Interviewer: The target is a bacterial DUF3887 domain-containing protein: MRIKGMIVIGFLLMSASVCQAQDQPPRAMAENFFRMLQAGKVSQAYDQLFVGSSIPQVKPQEAEMVKRQTESGLSLYGKILGFELVREEKFGTSVVRLVYVLKSEKNPTVWELYFYKPKANWFLARFFFNDQFQLLEAKQ

The starting design is a 65-residue minibinder: MTEEEAKEVVRRRAPQFRSPDYRIEVEPAPDDGYYAFVFDKDGEFNLLFYVSRDGQLSLKASISQ

Predicted complex (target, then binder):
């Protein structure tokens, strides 16, 4: 009787864990990423951002390089103070472009993220960041 | 701008890069500027800058599927 009760509880926990990662909208995924950067969890932030993306399997060296470039770049600009959504652009039902400002003590960085939904789930297709403001402007 | 001038632009932005623990490698870029790669001897620091012909410095990073 006790063993059967523990099995039921374990089954429910496994189901909840599987469901949480697959249905997040692009904005929730991006803001979780920036919160984790602010917490100093750069590698984990990228690992979660890449869930569902082929980037870590197809380009593992570039994925590691961008983690290091993020750590190094943020160390130049001081503590992360927060982030702000600047623009959300929807292209049909399957592509979203997000532009954020990441606020650091000494300088902002501007982040562009594209998410793709070929079926039920969103994943990161591309991102870019720099310390320039050109991305804040509307596309021409 | 010369390669050594481009390295000096990077060093002016962040004095830590004057330390012998850091190395700056530059490559010509299409607009008469330079790409400047900065890394430390331990391989834990890694940055890419673009240095414009006017001496402006910008940080860059990207990845796509």
């Amino acid at each position: 009787m006790r063993i059967k009760g523990m099995i039921v509880i374990g089954f429910l926990l496994m189901s909840a864990s599987v469901c949480q990662a697959q249905d997040q909208p692009p904005r929730a995924m991006a803001e979780n990423f920036f919160r984790m950067l602010q917490a100093g969890k750069v590698s984990q932030a990228y690992d979660q951002l890449f869930v569902g993306s082929s980037i870590p399997q197809v380009k593992p060296q570039e994925a590691e390089m961008v983690k290091r470039q993020t750590e190094s770049g943020l160390s130049l600009y001081g503590k992360i103070l927060g982030f702000e959504l600047v623009r959300e652009e929807k292209f049909g039902t399957s592509v979203v472009r997000l532009v954020y400002v990441l606020k650091s003590e000494k300088n902002p960085t501007v982040w562009e993220l594209y998410f793709y939904k070929p079926k039920a789930n969103w994943f990161l297709a591309r991102f870019f960041f720099n310390d320039q403001f050109q991305l804040l402007e509307a596309k021409q | 701008m010369t390669e050594e001038e481009a390295k000096e632009v990077v060093r002016r932005r962040a004095p830590q890069f004057r330390s012998p623990d850091y190395r700056i490698e530059v490559e010509p870029a299409p607009d008469d500027g330079y790409y400047a790669f900065v890394f430390d001897k331990d391989g834990e620091f890694n940055l890419l800058f673009y240095v414009s012909r006017d001496g402006q410095l910008s940080l860059k990073a990207s990845i796509s599927q």

How does it sit?

Designer: A model computes every structure and outcome here; nothing is measured. The binder's C-terminal tail runs along a target strand, pairing backbones with Ala125, Phe127 and Phe129. Binder residues 45 to 47 lie against the target helix carrying Ser72, Gly73 and Leu76.

Interviewer: The first mutation to the binder is Ala61→Met. What happens?

Designer: Ala61 touches target Gln69 and pairs backbones with Phe129. The variant scores about level with the start, which remains our reference, the best design so far. The model cannot place it reliably, so methionine's contacts are unknown.

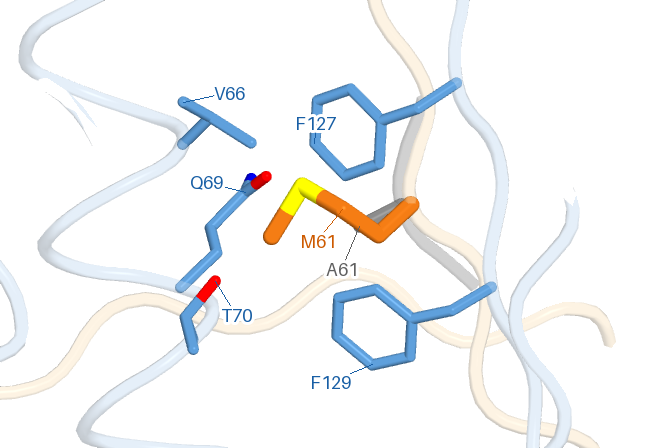
Ala61→Met near target Val66, Gln69 and Phe129, with the old side chain gray, the new one orange and target residues blue. These views use one predicted model apiece and draw its polar contacts as dashes; the discussion ignores those that don't recur across predictions.

Interviewer: And Phe45→Asn + Asn46→Thr + Ser64→Asp?

Designer: Phe45 and Asn46 meet target Ser72, while Ser64 hydrogen-bonds through backbone to target Lys59 and touches Arg126. This variant comes out behind in the prediction, with an uncertain pose. Losing the aromatic ring may matter, but the three mutations cannot be separated.

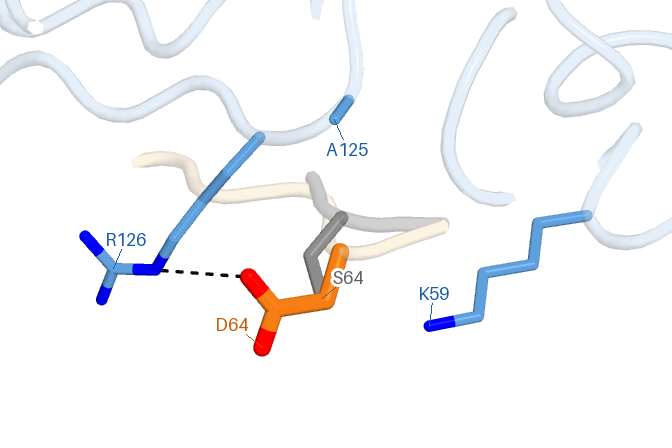
Ser64→Asp beside target Lys59 and Arg126.

Interviewer: What about Phe45→Ser + Ala61→Gln + Ser62→Met?

Designer: Phe45 rests on the target's Ser72, Ala61 on its Gln69 and Phe129, and Ser62 on its Phe128. The combination is predicted to bind worse. No dependable pose emerges, though lost ring surface or a crowded tail could contribute.

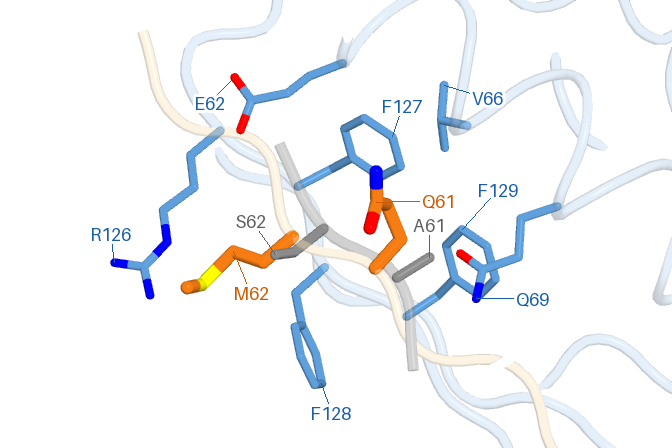
Ala61→Gln + Ser62→Met near target Val66, Phe128 and Phe129.

Interviewer: Phe49→Arg on its own?

Designer: Phe49, on the binder's third strand, only grazes target Leu76. Arginine scores below the reference and leaves the placement unclear. A charge may suit that greasy neighbor poorly, or disturb the binder's own fold.

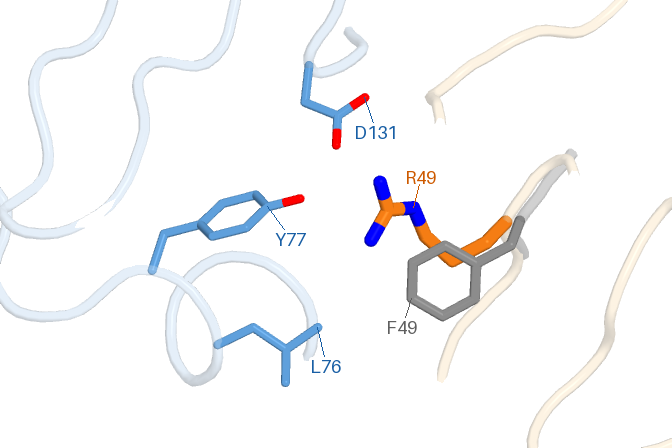
Phe49→Arg, overlaid on the earlier pose, near target Leu76 and Tyr77.

Interviewer: How does Leu47→Arg + Leu59→Gln + Ala61→Leu fare?

Designer: Leu47 covers target Ser72, Gly73 and Leu76, Leu59 meets Tyr77 and Asp131, and Ala61 sits against Gln69 and Phe129. The set is expected to reduce affinity. With no trustworthy pose, I can only suspect the loss of two nonpolar contacts along the helix.

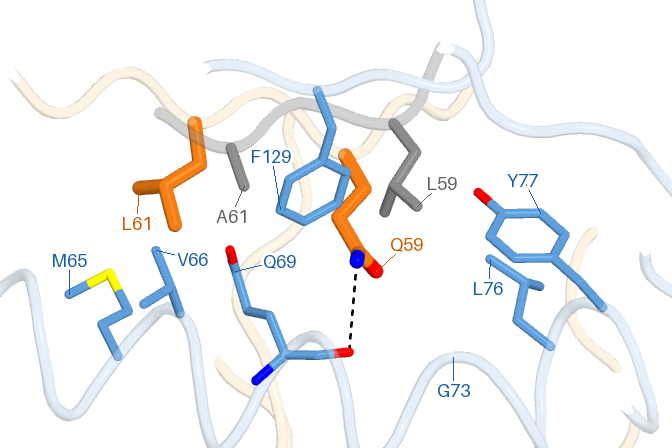
Leu59→Gln + Ala61→Leu near target Gln69, Tyr77 and Phe129.

Interviewer: Next is Ser58→Ala + Gln65→Asn.

Designer: Ser58 touches target Gln132. Gln65, the binder's last residue, contacts target Phe123 and pairs backbones with Ala125. The pair comes out behind in the prediction. Its docking is unresolved, so contacts offer no explanation.

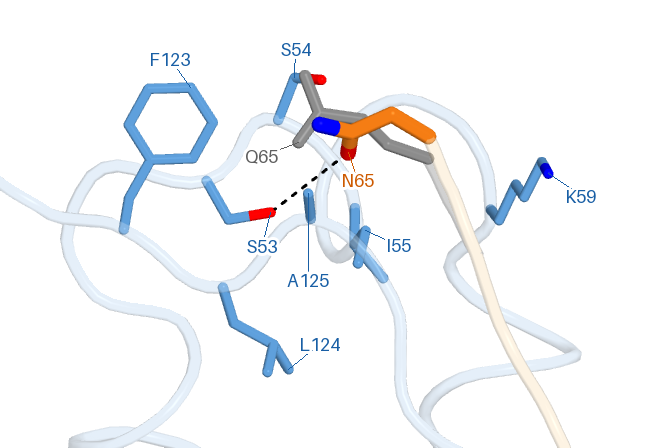
Gln65→Asn near target Ser54, Phe123 and Ala125.

Interviewer: And Phe17→Ser + Leu57→Tyr?

Designer: Phe17 reaches from a binder loop to target Leu76, and Leu57 brushes Asp131 and Gln132. Predicted binding is worse, with no settled pose. Serine may leave Leu76 less covered, or tyrosine may fit badly.

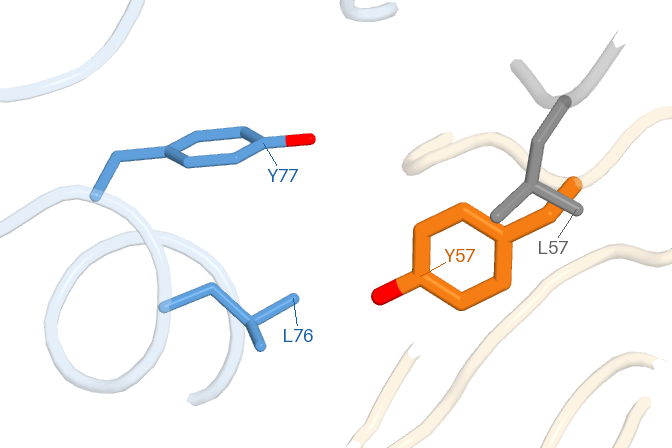
Leu57→Tyr with target Leu76 and Tyr77.

Interviewer: What does Leu59→Asn do alone?

Designer: Leu59 lies against target Tyr77 and Asp131, with a backbone hydrogen bond to the latter. Asparagine scores below the reference. The pose is doubtful, but a similarly sized polar residue faring worse suggests this spot wants a hydrophobic side chain, consistent with the variant containing glutamine here.

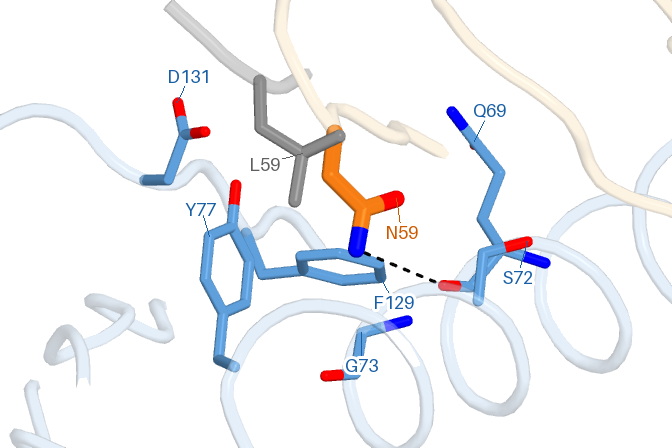
Leu59→Asn among target Gly73, Tyr77 and Asp131.

Interviewer: And Phe45→Arg?

Designer: The ring of Phe45 leans on target Ser72. Replacing it is expected to reduce affinity, and the model finds no firm placement. Every variant with a polar residue here has fallen behind, so the nonpolar ring probably contributes.

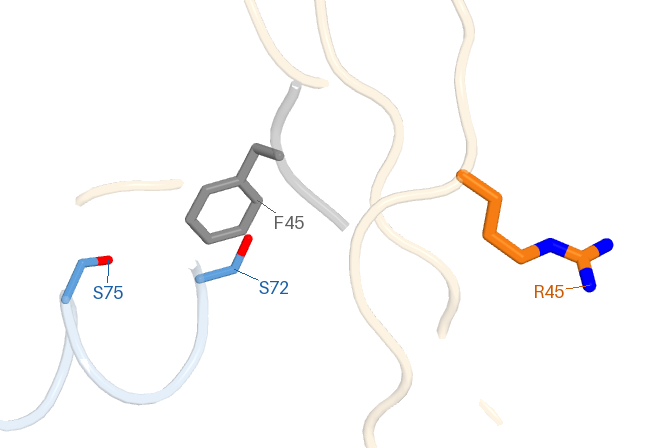
Phe45→Arg, overlaid on the earlier pose, near target Ser72 and Ser75.

Interviewer: What about Glu44→Leu + Leu48→Ala + Leu57→Ile?

Designer: All three make glancing contact with the target: Glu44 with Arg68 and Ser72, Leu48 with Gln69, and Leu57 with Asp131 and Gln132. The prediction is essentially unchanged, so the start stays the reference. The replacements remain just as peripheral, which may be why, although binder Leu47 loses target Leu76.

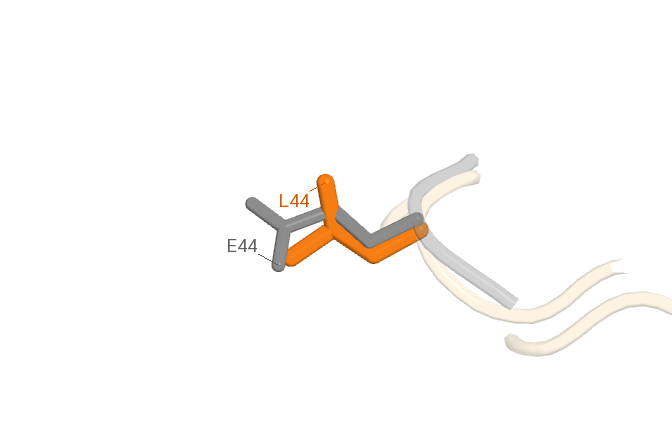
Glu44→Leu, with no target residue near enough to draw.

Interviewer: Now Gln65→Asn by itself.

Designer: Gln65 meets target Phe123 and Ala125 at the tail's tip. Shortening it comes out far ahead in the prediction, and this becomes the reference. Asn65 keeps the backbone pairing with Ala125 but leaves Phe123. Elsewhere, binder Phe45 moves from target Ser72 onto Met65 and Arg68, gaining a backbone hydrogen bond to Arg68, while binder Leu59 loses packing against Asp131.

The shorter amide may let the whole binder settle differently, giving Phe45 a better hydrophobic partner. It also suggests that Ser58→Ala was unhelpful in the earlier pairing.

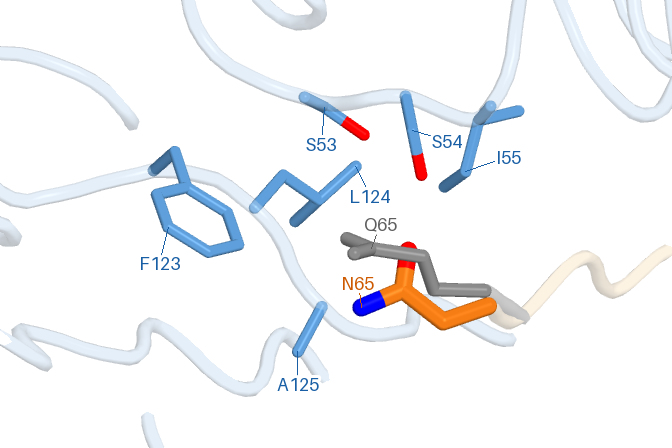
Gln65→Asn beside target Ser54, Ile55 and Ala125.

Interviewer: From that reference, what does Leu48→Thr do?

Designer: Leu48 now makes a backbone hydrogen bond to target Gln69. Threonine is predicted to bind far worse, and the pose becomes unreliable. Alanine was tolerated in an earlier combination, so size alone is an unlikely explanation; a polar, branched side chain may unsettle this arrangement.

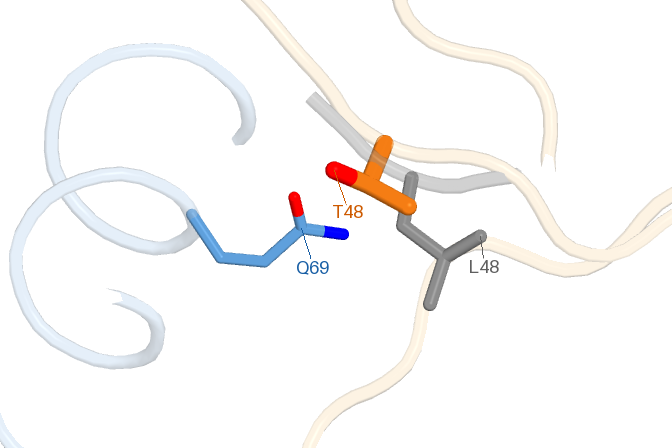
Leu48→Thr beside target Gln69.

Interviewer: And Leu48→Tyr + Lys60→Pro + Ser64→Asp?

Designer: Leu48 and Lys60 both make backbone hydrogen bonds to target Gln69, and Lys60 also touches Phe128 and Asn130. Ser64 meets target Lys59 and Arg126. The variant scores above the reference and replaces it.

Tyr48 keeps its bond and lays its ring against target Met65 and Gln69. Pro60 retains Gln69 and Phe128, perhaps stiffening the tail, and Asp64 adds a salt bridge to target Lys59. Binder Leu57 and Leu59 gain backbone hydrogen bonds to Gln132 and Asn130, and Leu59 settles against Tyr77, though it loses backbone pairing with Asp131. Any of the three mutations could be responsible.

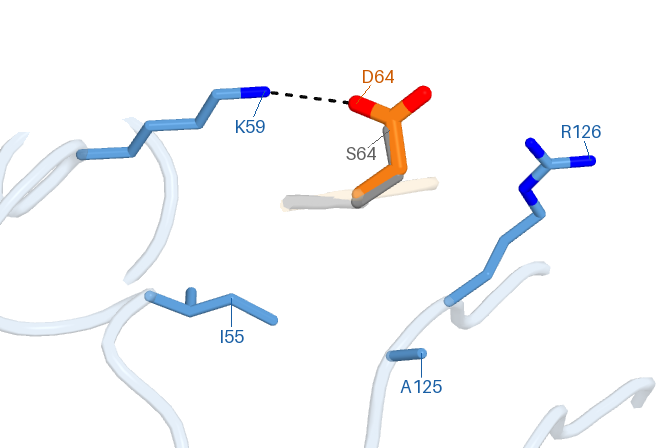
Ser64→Asp near target Lys59 and Arg126.

Interviewer: How about Asn46→Arg + Tyr48→Lys + Ser58→Asn?

Designer: Asn46 hydrogen-bonds through backbone to target Ser72, Tyr48 covers Met65 and Gln69, and Ser58 touches Gln132. This is expected to reduce affinity sharply. The model gives no reliable pose, but it may hurt to lose the ring and add two positive charges facing a helix that carries Arg68.

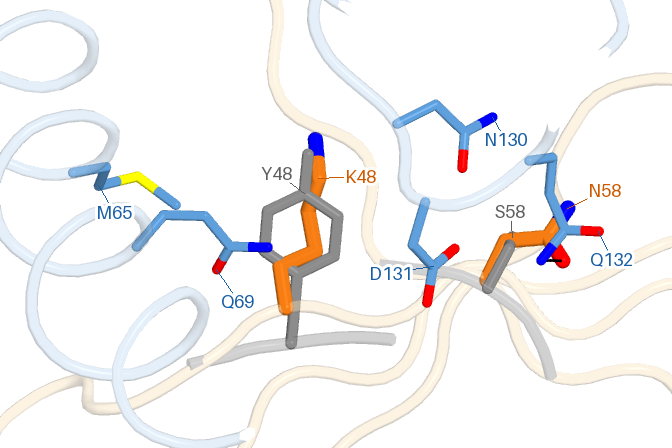
Ser58→Asn + Tyr48→Lys with target Met65, Gln69 and Gln132.

Interviewer: Then Glu44→Tyr + Asn46→Val?

Designer: Glu44 has no lasting target contact, and Asn46 has its backbone bond to Ser72. The pair is predicted to bind better, and both mutations are carried forward. Tyr44 still makes no steady contact and Val46 keeps the same bond, so contacts don't explain the gain. Valine favors strands and might steady this one.

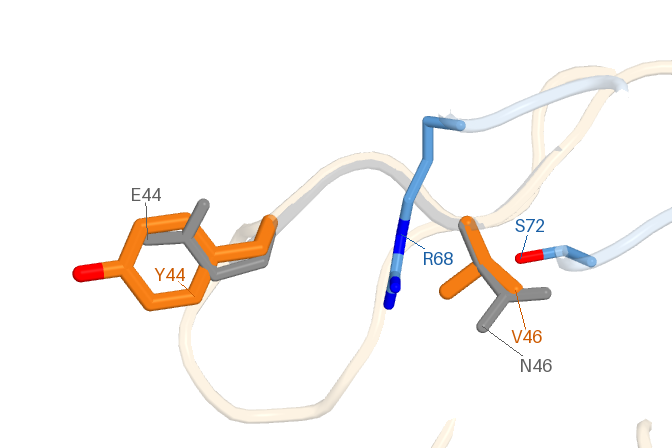
Asn46→Val + Glu44→Tyr near target Arg68 and Ser72.

Interviewer: What happens with Ser58→Ala + Ala61→Gly + Ser62→Gly?

Designer: Ser58 touches target Gln132, Ala61 contacts and pairs with Phe129, and Ser62 rests on Phe128. The variant scores far above the reference and takes its place.

Ala58 still meets Gln132, Gly61 keeps the backbone pairing, and Gly62 only skims the target. Binder Leu59 regains pairing with Asp131, and Ile63 trades target Phe50 for Val66. Asp64 shifts from Arg126 to Phe128 and loses its salt bridge to Lys59. Glycines may let the tail lie closer to the target strand, though no mutation is isolated. Ala58 has now appeared in both a loss and a gain, so its context probably matters.

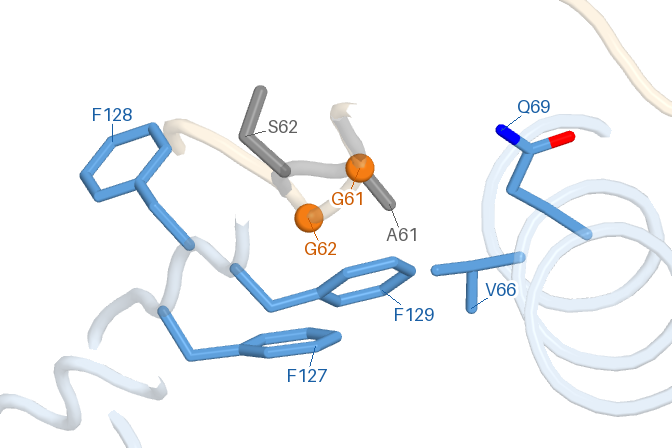
Ala61→Gly + Ser62→Gly along target Val66, Phe127, Phe128 and Phe129.

Interviewer: And Leu47→Phe + Ala58→Gln?

Designer: Leu47 sits on target Ser72, and Ala58 on Gln132. This variant comes out far behind in the prediction. Yet Phe47 spreads over target Gln69, Ser72, Gly73 and Leu76, and Gln58 adds a hydrogen bond to Asn130. Binder Leu57 loses its backbone bond to Gln132, so the added bulk may push the strands out of position despite the extra contacts.

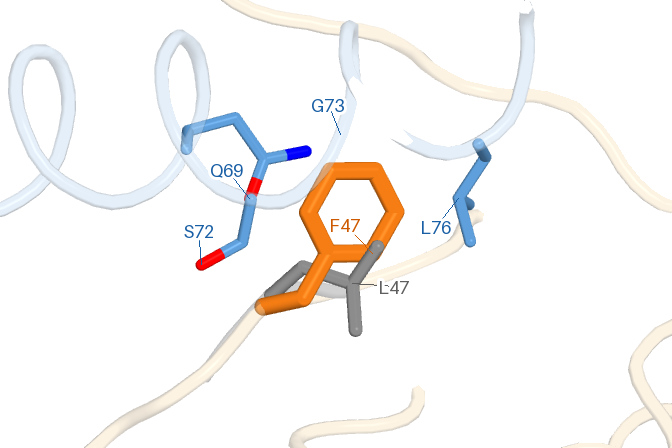
Leu47→Phe against target Gln69, Ser72, Gly73 and Leu76.

Interviewer: Which design is best overall?

Designer: The one carrying Glu44→Tyr + Asn46→Val + Leu48→Tyr + Ser58→Ala + Lys60→Pro + Ala61→Gly + Ser62→Gly + Ser64→Asp + Gln65→Asn. It is predicted to bind far better than the start, with a confidently modelled interface.

Its sequence is: MTEEEAKEVVRRRAPQFRSPDYRIEVEPAPDDGYYAFVFDKDGYFVLYFYVSRDGQLALPGGIDN

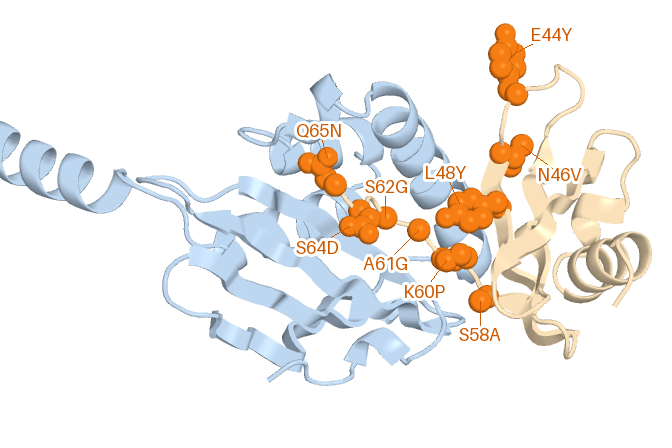
The final complex, with the target pale blue, the binder pale orange and side chains that differ from the start as orange spheres.

Interviewer: So what does this target want from a binder?

Designer: The predictions favor a tail that pairs backbones with target Phe127, Phe129 and Asp131. The best version has small residues at binder positions 58, 61 and 62, with proline at 60. Hydrophobic side chains anchor it: Leu59 against target Gly73 and Tyr77, and Ile63 among Ile55, Val66 and Phe127. At the tip, they favor asparagine over glutamine. In the final model, Asn65 hydrogen-bonds to target Ser54, and Asp64 forms a salt bridge with Arg126.

Along the helix, they favor aromatic rings at binder positions 45 and 48 over target Met65, leucine at 47 against Ser72, and phenylalanine at 49 against Leu76. Backbone hydrogen bonds to target Arg68, Gln69 and Ser72 hold that edge.

They argue against arginine at binder positions 45 and 49, threonine at 48, asparagine at 59, and enlarging 47 and 58 together. Those last two show that more contact need not mean better predicted binding.